# Antibody replacements against a carboxymuconolactone decarboxylase family protein

The site posed a problem of mixed chemistry: an antibody had to cover exposed aromatic rings while accommodating the amides and charges around them. The target was a carboxymuconolactone decarboxylase family protein from Actinomycetes, and the binder was an antibody Fv. All structures and outcomes described here were computed, and none was measured.

Target sequence: MGAVPLSKRDRSLATVSALLAMGNIDQLNFHLPFARDNGVTEQELIETITHLAFYTGWPKAMSAMTVAKNAFTTEEN

Starting Fv: VH: QVQLVQSGAEVKKPGASVKVSCKASGFTFTNKFVHWVRQAPGQGLEWMGYIILNNGFTKYNEKFKGKATMTSDTSASTAYMELSSLRSDDTAVYYCARGKKSPRAFEYWGQGTTVTVSS VL: DIVMTQSPSTLSASVGDRVTITCKASQSIDDYLAWYQQKPGKAPKLLISDASTLQSGVPSRFSGSGSGTEFTLTISSLQPDDFATYFCQQAITEELTFGQGTKLEIK

This is the structural model for those sequences.
């Protein structure tokens, strides 16, 4: 097994977490839909934001939640 | 069916501005990325930036910061791009484009708006 | 900035030929590459996403391959409708870039 590269999913989850922690909430507009394209579920992304609120503080987490709500509305039509 | 219909051709003098529209139909206007791409005569495609339709968030190619301003009007299902302080090298066809599921590849394109800047 | 370089810039070919267009990225873009076809006076048309995924309604003579930094678009038996300019586009970052284009002309 040795050094296995990060999957697209794991890379996206790491990126979303880092952006949230640094307060780069605007970049989540792109990276939340991208993470979903890479196989992180919407529920997993919401739980990640909620989990990280403990470490980042609730103002950043609530801002991120607003971006997530916008990103996760119906995709078809 | 998804359609993007752009405003008509414009002829402008240097120093003027122009506002190009991109009217969307056949999908919910919200939560979609609308990209703007330009093509100067005889040249390739150049990405200018995107706007997210429901919250107005924009990302610009650095080259076009200060030149282009992207906005949207949810009630009119329309995205806009304004070009300011026009110069002759702003002469190009300007396209709006949209992906189906993601912001990354463009399944849907407007027909293009030709902007000509000449003295 | 991820620079996308296509080769050749112009390709002359005859109906029935097999043609290959190459796109190189300045750094790894995994398989996040799209191919577009553009005819004069028309908007680009998406042919292939994710390096090899053929879009609905695109003829099966079109195929894409590659990952990392080198990608190819292949037309297995060129048809009259295929004479156009072809662009690759990287999709790994939020700041998108296109290749400079390859014009496919009648020989």

Numbering runs sequentially along each chain. Antibody residues are marked heavy or light, and unmarked residues belong to the target.

F30, P33 and F34 formed a helical hydrophobic patch, bordered by N29, D37 and N38. The site also included the basic K8 and R11 and an acidic tail ending at N77. Each mutant was built on, and compared with, the incumbent, the best design up to that point.

## Heavy F33I

Heavy F33I was inferior to the starting design by the score. The phenylalanine had rested against F30 and P33, whereas the mutant could not be placed reliably on the target. A shorter, branched side chain may have covered the patch poorly, although no dependable structure was available to show it.

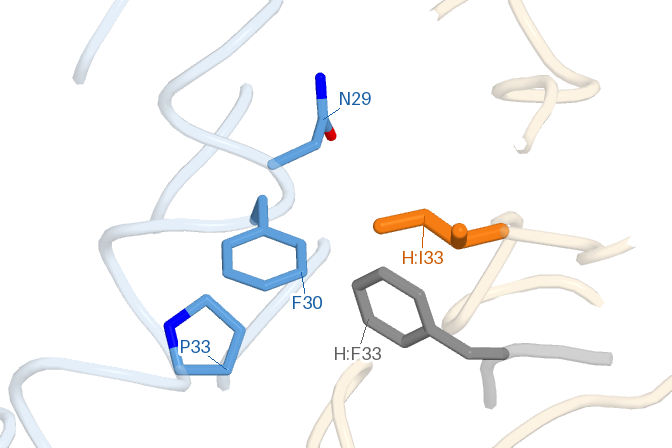
Heavy F33I near N29, F30 and P33, with the old side chain gray, the new one orange and target residues blue. The close-ups each come from a single predicted structure, whose polar contacts are dashed; only those that persist from model to model count as bonds in the text.

## Heavy G26V and heavy I52F

Together, heavy G26V and heavy I52F proved inferior by the score. The glycine had only grazed N77, and the isoleucine had lain against N29. Both replacements added bulk, but the mutant's binding geometry was uncertain and neither could be blamed individually. The starting design remained the incumbent.

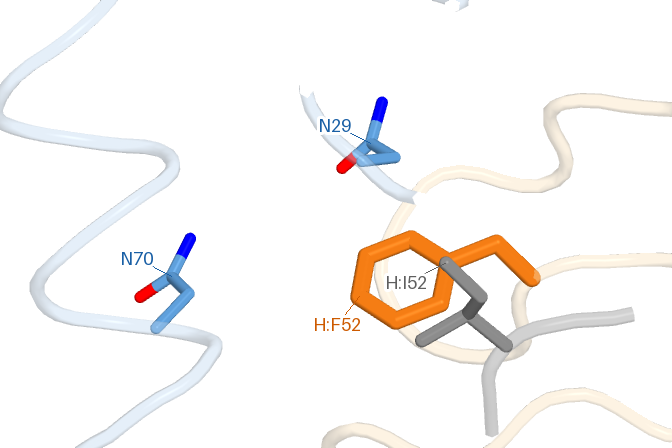
Heavy I52F with target N29 and N70.

## Heavy K32W and light I92L

The mutant combining heavy K32W with light I92L was superior by the score and became the incumbent. The lysine had leaned on E75. Tryptophan kept that contact, lay against T73, and formed hydrogen bonds to T73 and to the backbone of N70 and T73. Light position 92 only brushed F34 with either side chain.

The antibody also shifted on the target. Heavy T28 met E76, heavy F29 and heavy T30 gained backbone hydrogen bonds with E75 and R36 respectively, and heavy P103 left F30. With two replacements and a changed pose, the gain could not be assigned to either residue.

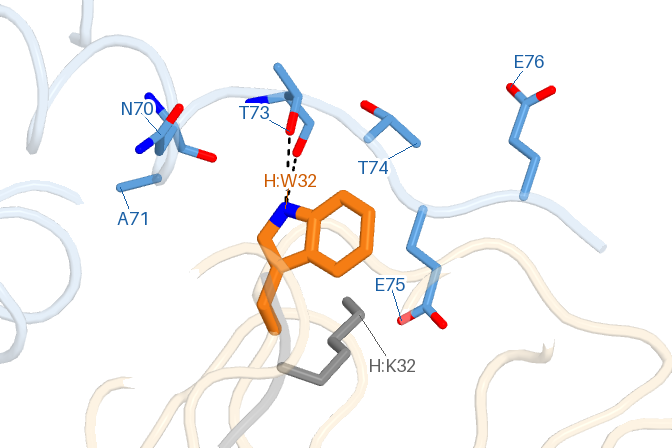
Heavy K32W beside target N70, T73 and E75.

## Heavy L53P

By the score, heavy L53P was inferior, and it was dropped. Leucine had scarcely reached E75, and proline made no lasting contact. However, the newly acquired contacts of heavy T28, heavy F29 and heavy T30 disappeared. Proline restricts the backbone and lacks an amide hydrogen, so it may have distorted CDR-H2 and disturbed the neighboring CDR-H1.

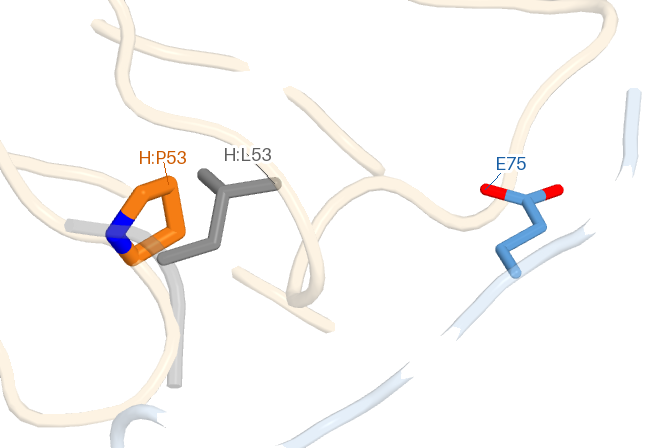
Heavy L53P with target E75.

## Heavy R104T

Heavy R104T gave a superior score and was carried forward. Arginine had formed a salt bridge with D37 in the starting design, but in the incumbent it simply lay against F34. Threonine contacted both F30 and F34, while heavy P103 reached F34 and light D50 paired with K8. A compact, uncharged side chain probably let CDR-H3 settle more closely onto the aromatic patch.

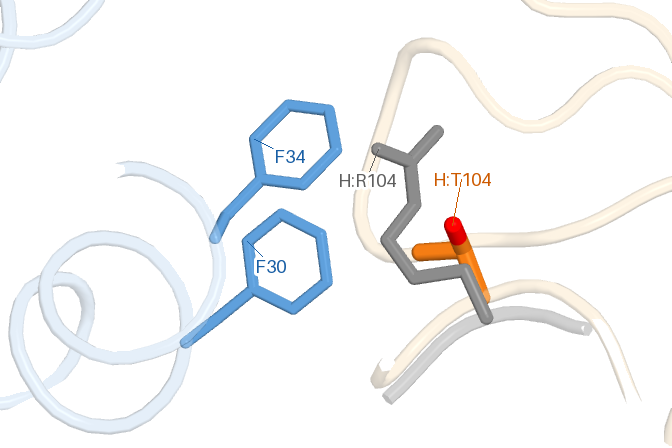
Heavy R104T beside target F30 and F34.

## Heavy W32K

Restoring lysine through heavy W32K left the score essentially unchanged, and the incumbent kept its tryptophan. Lysine preserved the hydrogen bonds and packing at T73, although it gave up the ring's contacts with T74 and E75. The indole therefore seemed dispensable in this background, a further reason not to credit it alone for the earlier gain.

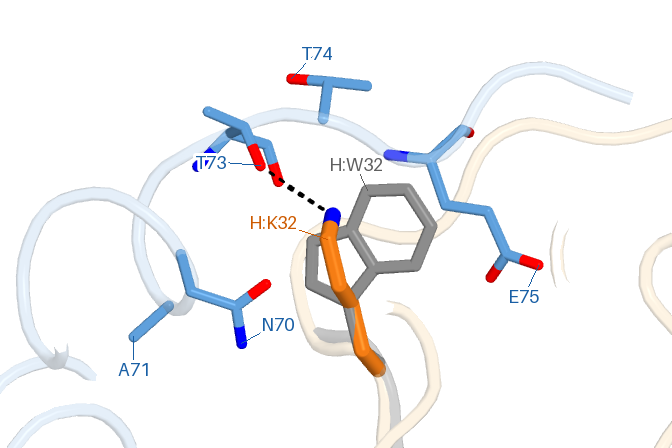
Heavy W32K with target T73, T74 and E75.

## Light D50W

Light D50W was superior by the score and entered the incumbent. It exchanged a salt bridge with K8 for packing against the same lysine. Elsewhere, heavy T30 gained a hydrogen bond to R36 and contact with F72, though heavy W32 lost a hydrogen bond to T73.

Lysine offers a hydrocarbon stem as well as a charge, and exposed salt bridges often contribute little because water competes for both partners. Covering that stem with a larger side chain may have been worth more than the ion pair.

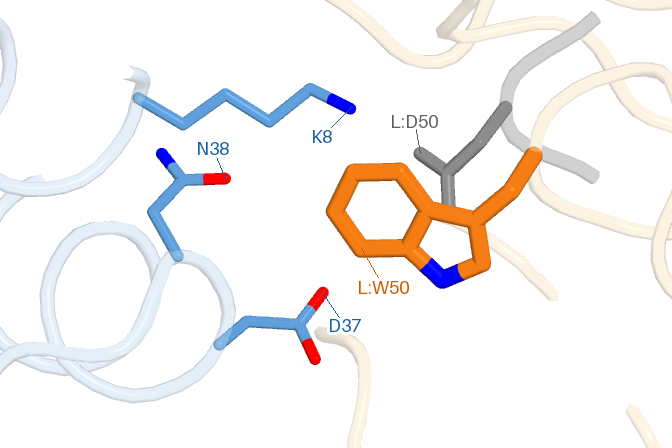
Light D50W near target K8, D37 and N38.

## Heavy F27Y and light W50D

Pairing heavy F27Y with light W50D produced an inferior score, and neither was kept. Tyrosine retained the backbone hydrogen bond to N77 but lost phenylalanine's packing against E75. Aspartate restored the K8 salt bridge in place of tryptophan's packing. Undoing the previous gain could have accounted for the decline, so the effect of the tyrosine remained unresolved.

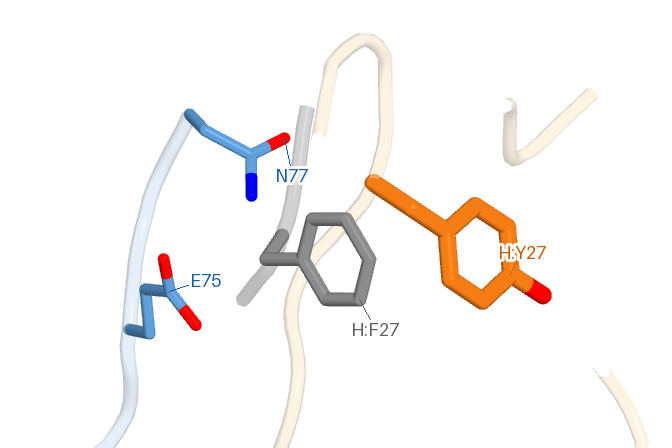
Heavy F27Y with target E75 and N77.

## Heavy N55F

Heavy N55F was far inferior to the incumbent by the score. Asparagine had hydrogen-bonded to N29, whereas phenylalanine could only lie against N29 and N70. Heavy A24 and heavy G26 also lost backbone hydrogen bonds to N77. The ring probably covered polar amides without offering them a partner, a poor exchange for a hydrogen bond.

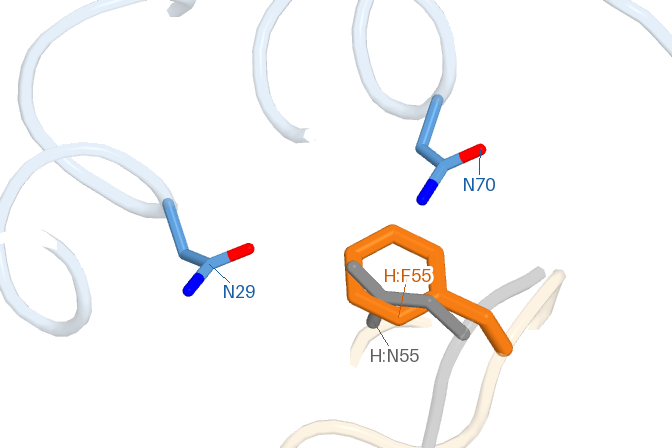
Heavy N55F beside target N29 and N70.

## Light E94L

The score placed light E94L far below the incumbent. Glutamate had rested on F30, and leucine touched both F30 and Q27, so the local contacts did not explain the drop. Farther away, heavy G26, heavy F27 and heavy S77 lost interactions with N77, which suggested an effect reaching beyond the replaced residue.

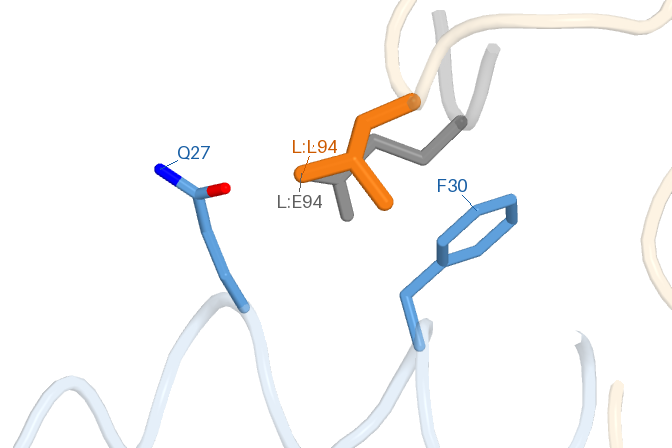
Light E94L with target Q27 and F30.

## Light Y32V

With light Y32V, the design became greatly inferior by the score. Tyrosine had spanned K8, F34 and N38 and formed a hydrogen bond to N38. Valine reached only F34, and heavy T104 also lost its hold on F30. Valine apparently lacked both the reach and the hydroxyl needed to link the hydrophobic patch to its polar edge.

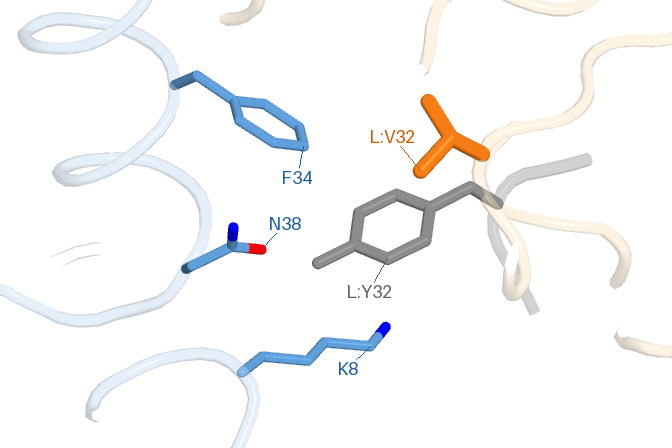
Light Y32V among target K8, F34 and N38.

## Heavy L53S

Heavy L53S scored about level with the incumbent and was not adopted. Like leucine, serine made only glancing contact with E75. Some heavy-chain contacts with N77 vanished at no evident cost, making similar losses a weak explanation for other mutants. Tolerance of a small polar residue supported the inference that proline's penalty here had come from the backbone.

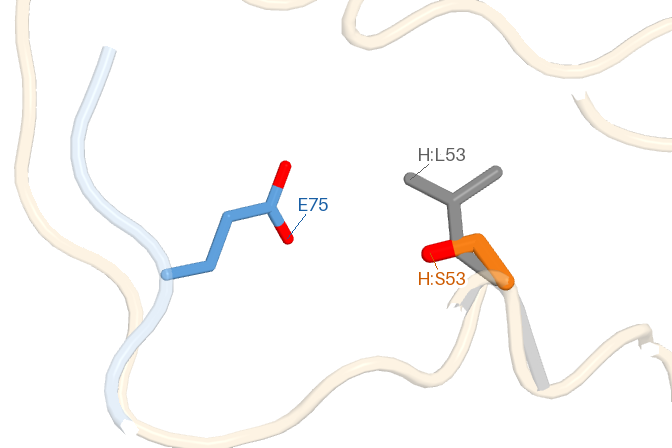
Heavy L53S with target E75.

## Heavy P103D

Heavy P103D proved far inferior by the score. Proline had nestled among F30, P33, F34 and D37. Aspartate gave up this packing and, despite a backbone hydrogen bond to D37, put its negative charge beside that residue's carboxylate. Repulsion, lost nonpolar contact and a less rigid CDR-H3 could all have contributed.

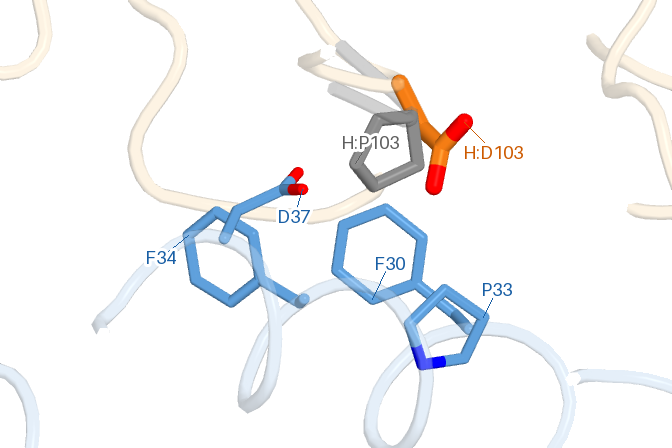
Heavy P103D with target F30, P33, F34 and D37.

## Light W50R

Light W50R was comparable to the incumbent by the score, so tryptophan stayed. Arginine lay along K8 as tryptophan had, even though this brought two positive charges together. Considered alongside aspartate, the result suggested that a side chain large enough to pack against K8 mattered more here than complementary charge.

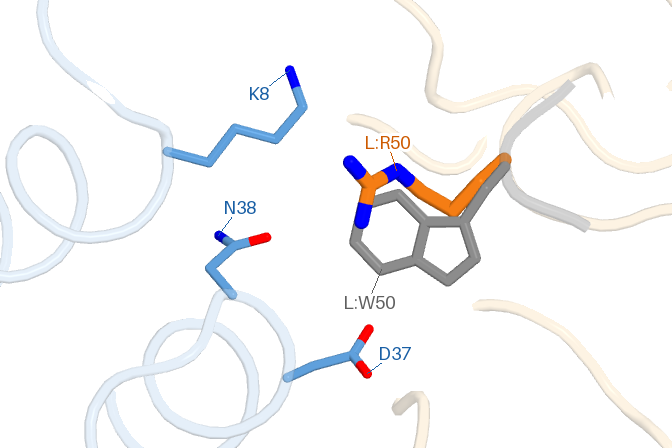
Light W50R near target K8, D37 and N38.

## Heavy W32P and light W50D

Combining heavy W32P with light W50D gave a far inferior score. On the heavy chain, tryptophan's hydrogen bond to the T73 backbone and its packing against T73 and E75 gave way to a faint contact with A71. On the light chain, packing against K8 again reverted to a salt bridge. This mutant alone could not separate the two effects.

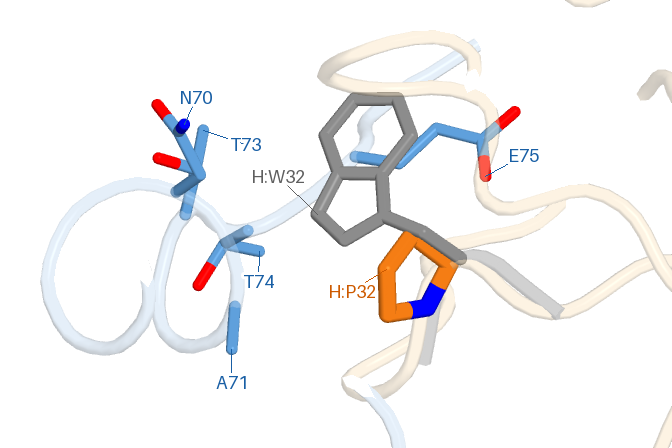
Heavy W32P with target A71, T73 and E75.

## Heavy F33Y

Heavy F33Y added only a hydroxyl, yet was far inferior by the score. Tyrosine kept phenylalanine's contact with P33 and gained a hydrogen bond to the N29 backbone, but no longer lay against F30. Accommodating the hydroxyl may have pulled the ring off part of the hydrophobic patch, at a cost the new bond did not repay.

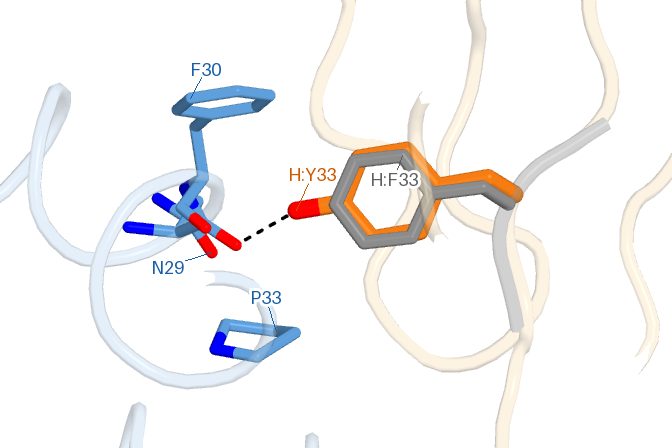
Heavy F33Y beside target N29, F30 and P33.

## Heavy W32P

On its own, heavy W32P was inferior by the score. Proline merely skimmed N70 and A71, losing tryptophan's interactions with T73 and E75. Tryptophan and lysine had both been able to reach T73 and donate a hydrogen bond, which proline could not. The decline was smaller than with light W50D included, consistent with a cost from each replacement.

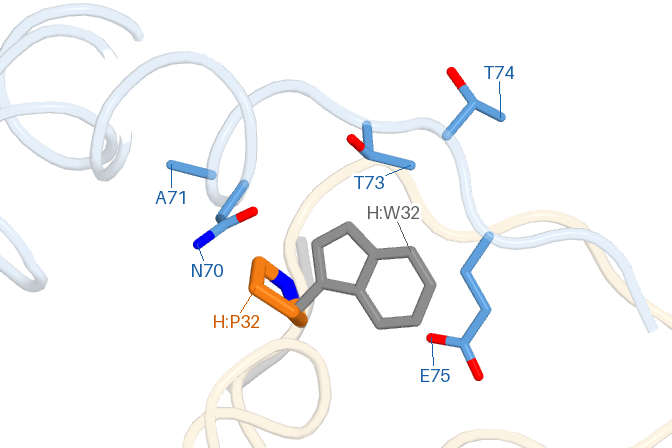
Heavy W32P near target N70, A71, T73 and E75.

## The final incumbent

The best design carried heavy K32W, heavy R104T, light D50W and light I92L. It was far superior to the start by the score, and its interface was predicted with confidence.

Final Fv: VH: QVQLVQSGAEVKKPGASVKVSCKASGFTFTNWFVHWVRQAPGQGLEWMGYIILNNGFTKYNEKFKGKATMTSDTSASTAYMELSSLRSDDTAVYYCARGKKSPTAFEYWGQGTTVTVSS VL: DIVMTQSPSTLSASVGDRVTITCKASQSIDDYLAWYQQKPGKAPKLLISWASTLQSGVPSRFSGSGSGTEFTLTISSLQPDDFATYFCQQALTEELTFGQGTKLEIK

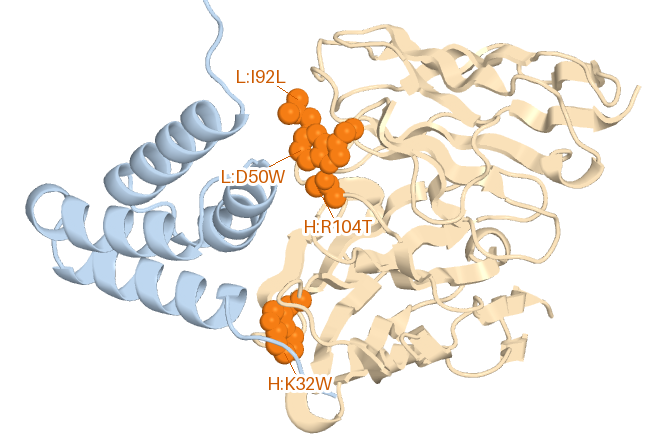
The final complex, with the target pale blue, the antibody pale orange and side chains that differ from the start as orange spheres.

## What the predictions favored

Over F30, P33 and F34, the predictions favored close, uncharged packing: phenylalanine at heavy 33, proline at heavy 103 and a compact threonine at heavy 104. At the polar border they favored hydrogen-bonding side chains, with heavy N55 facing N29 and light Y32 facing N38. Light 50 did best with a large side chain against K8, and heavy 32 with a long hydrogen-bond donor reaching T73. Salt bridges from light D30 to R11, light D31 to K8 and heavy R98 to E75 were also modelled, but those positions were never varied.

The predictions argued against proline at heavy 32 or heavy 53, an acid at heavy 103 beside D37, isoleucine or tyrosine at heavy 33, and a small nonpolar residue at light 32. They also disfavored the hydrophobic replacements of heavy N55 and light E94, even though both touched more of the target. Predicted binding was best when nonpolar packing covered the aromatic patch and the surrounding amides kept their polar partners.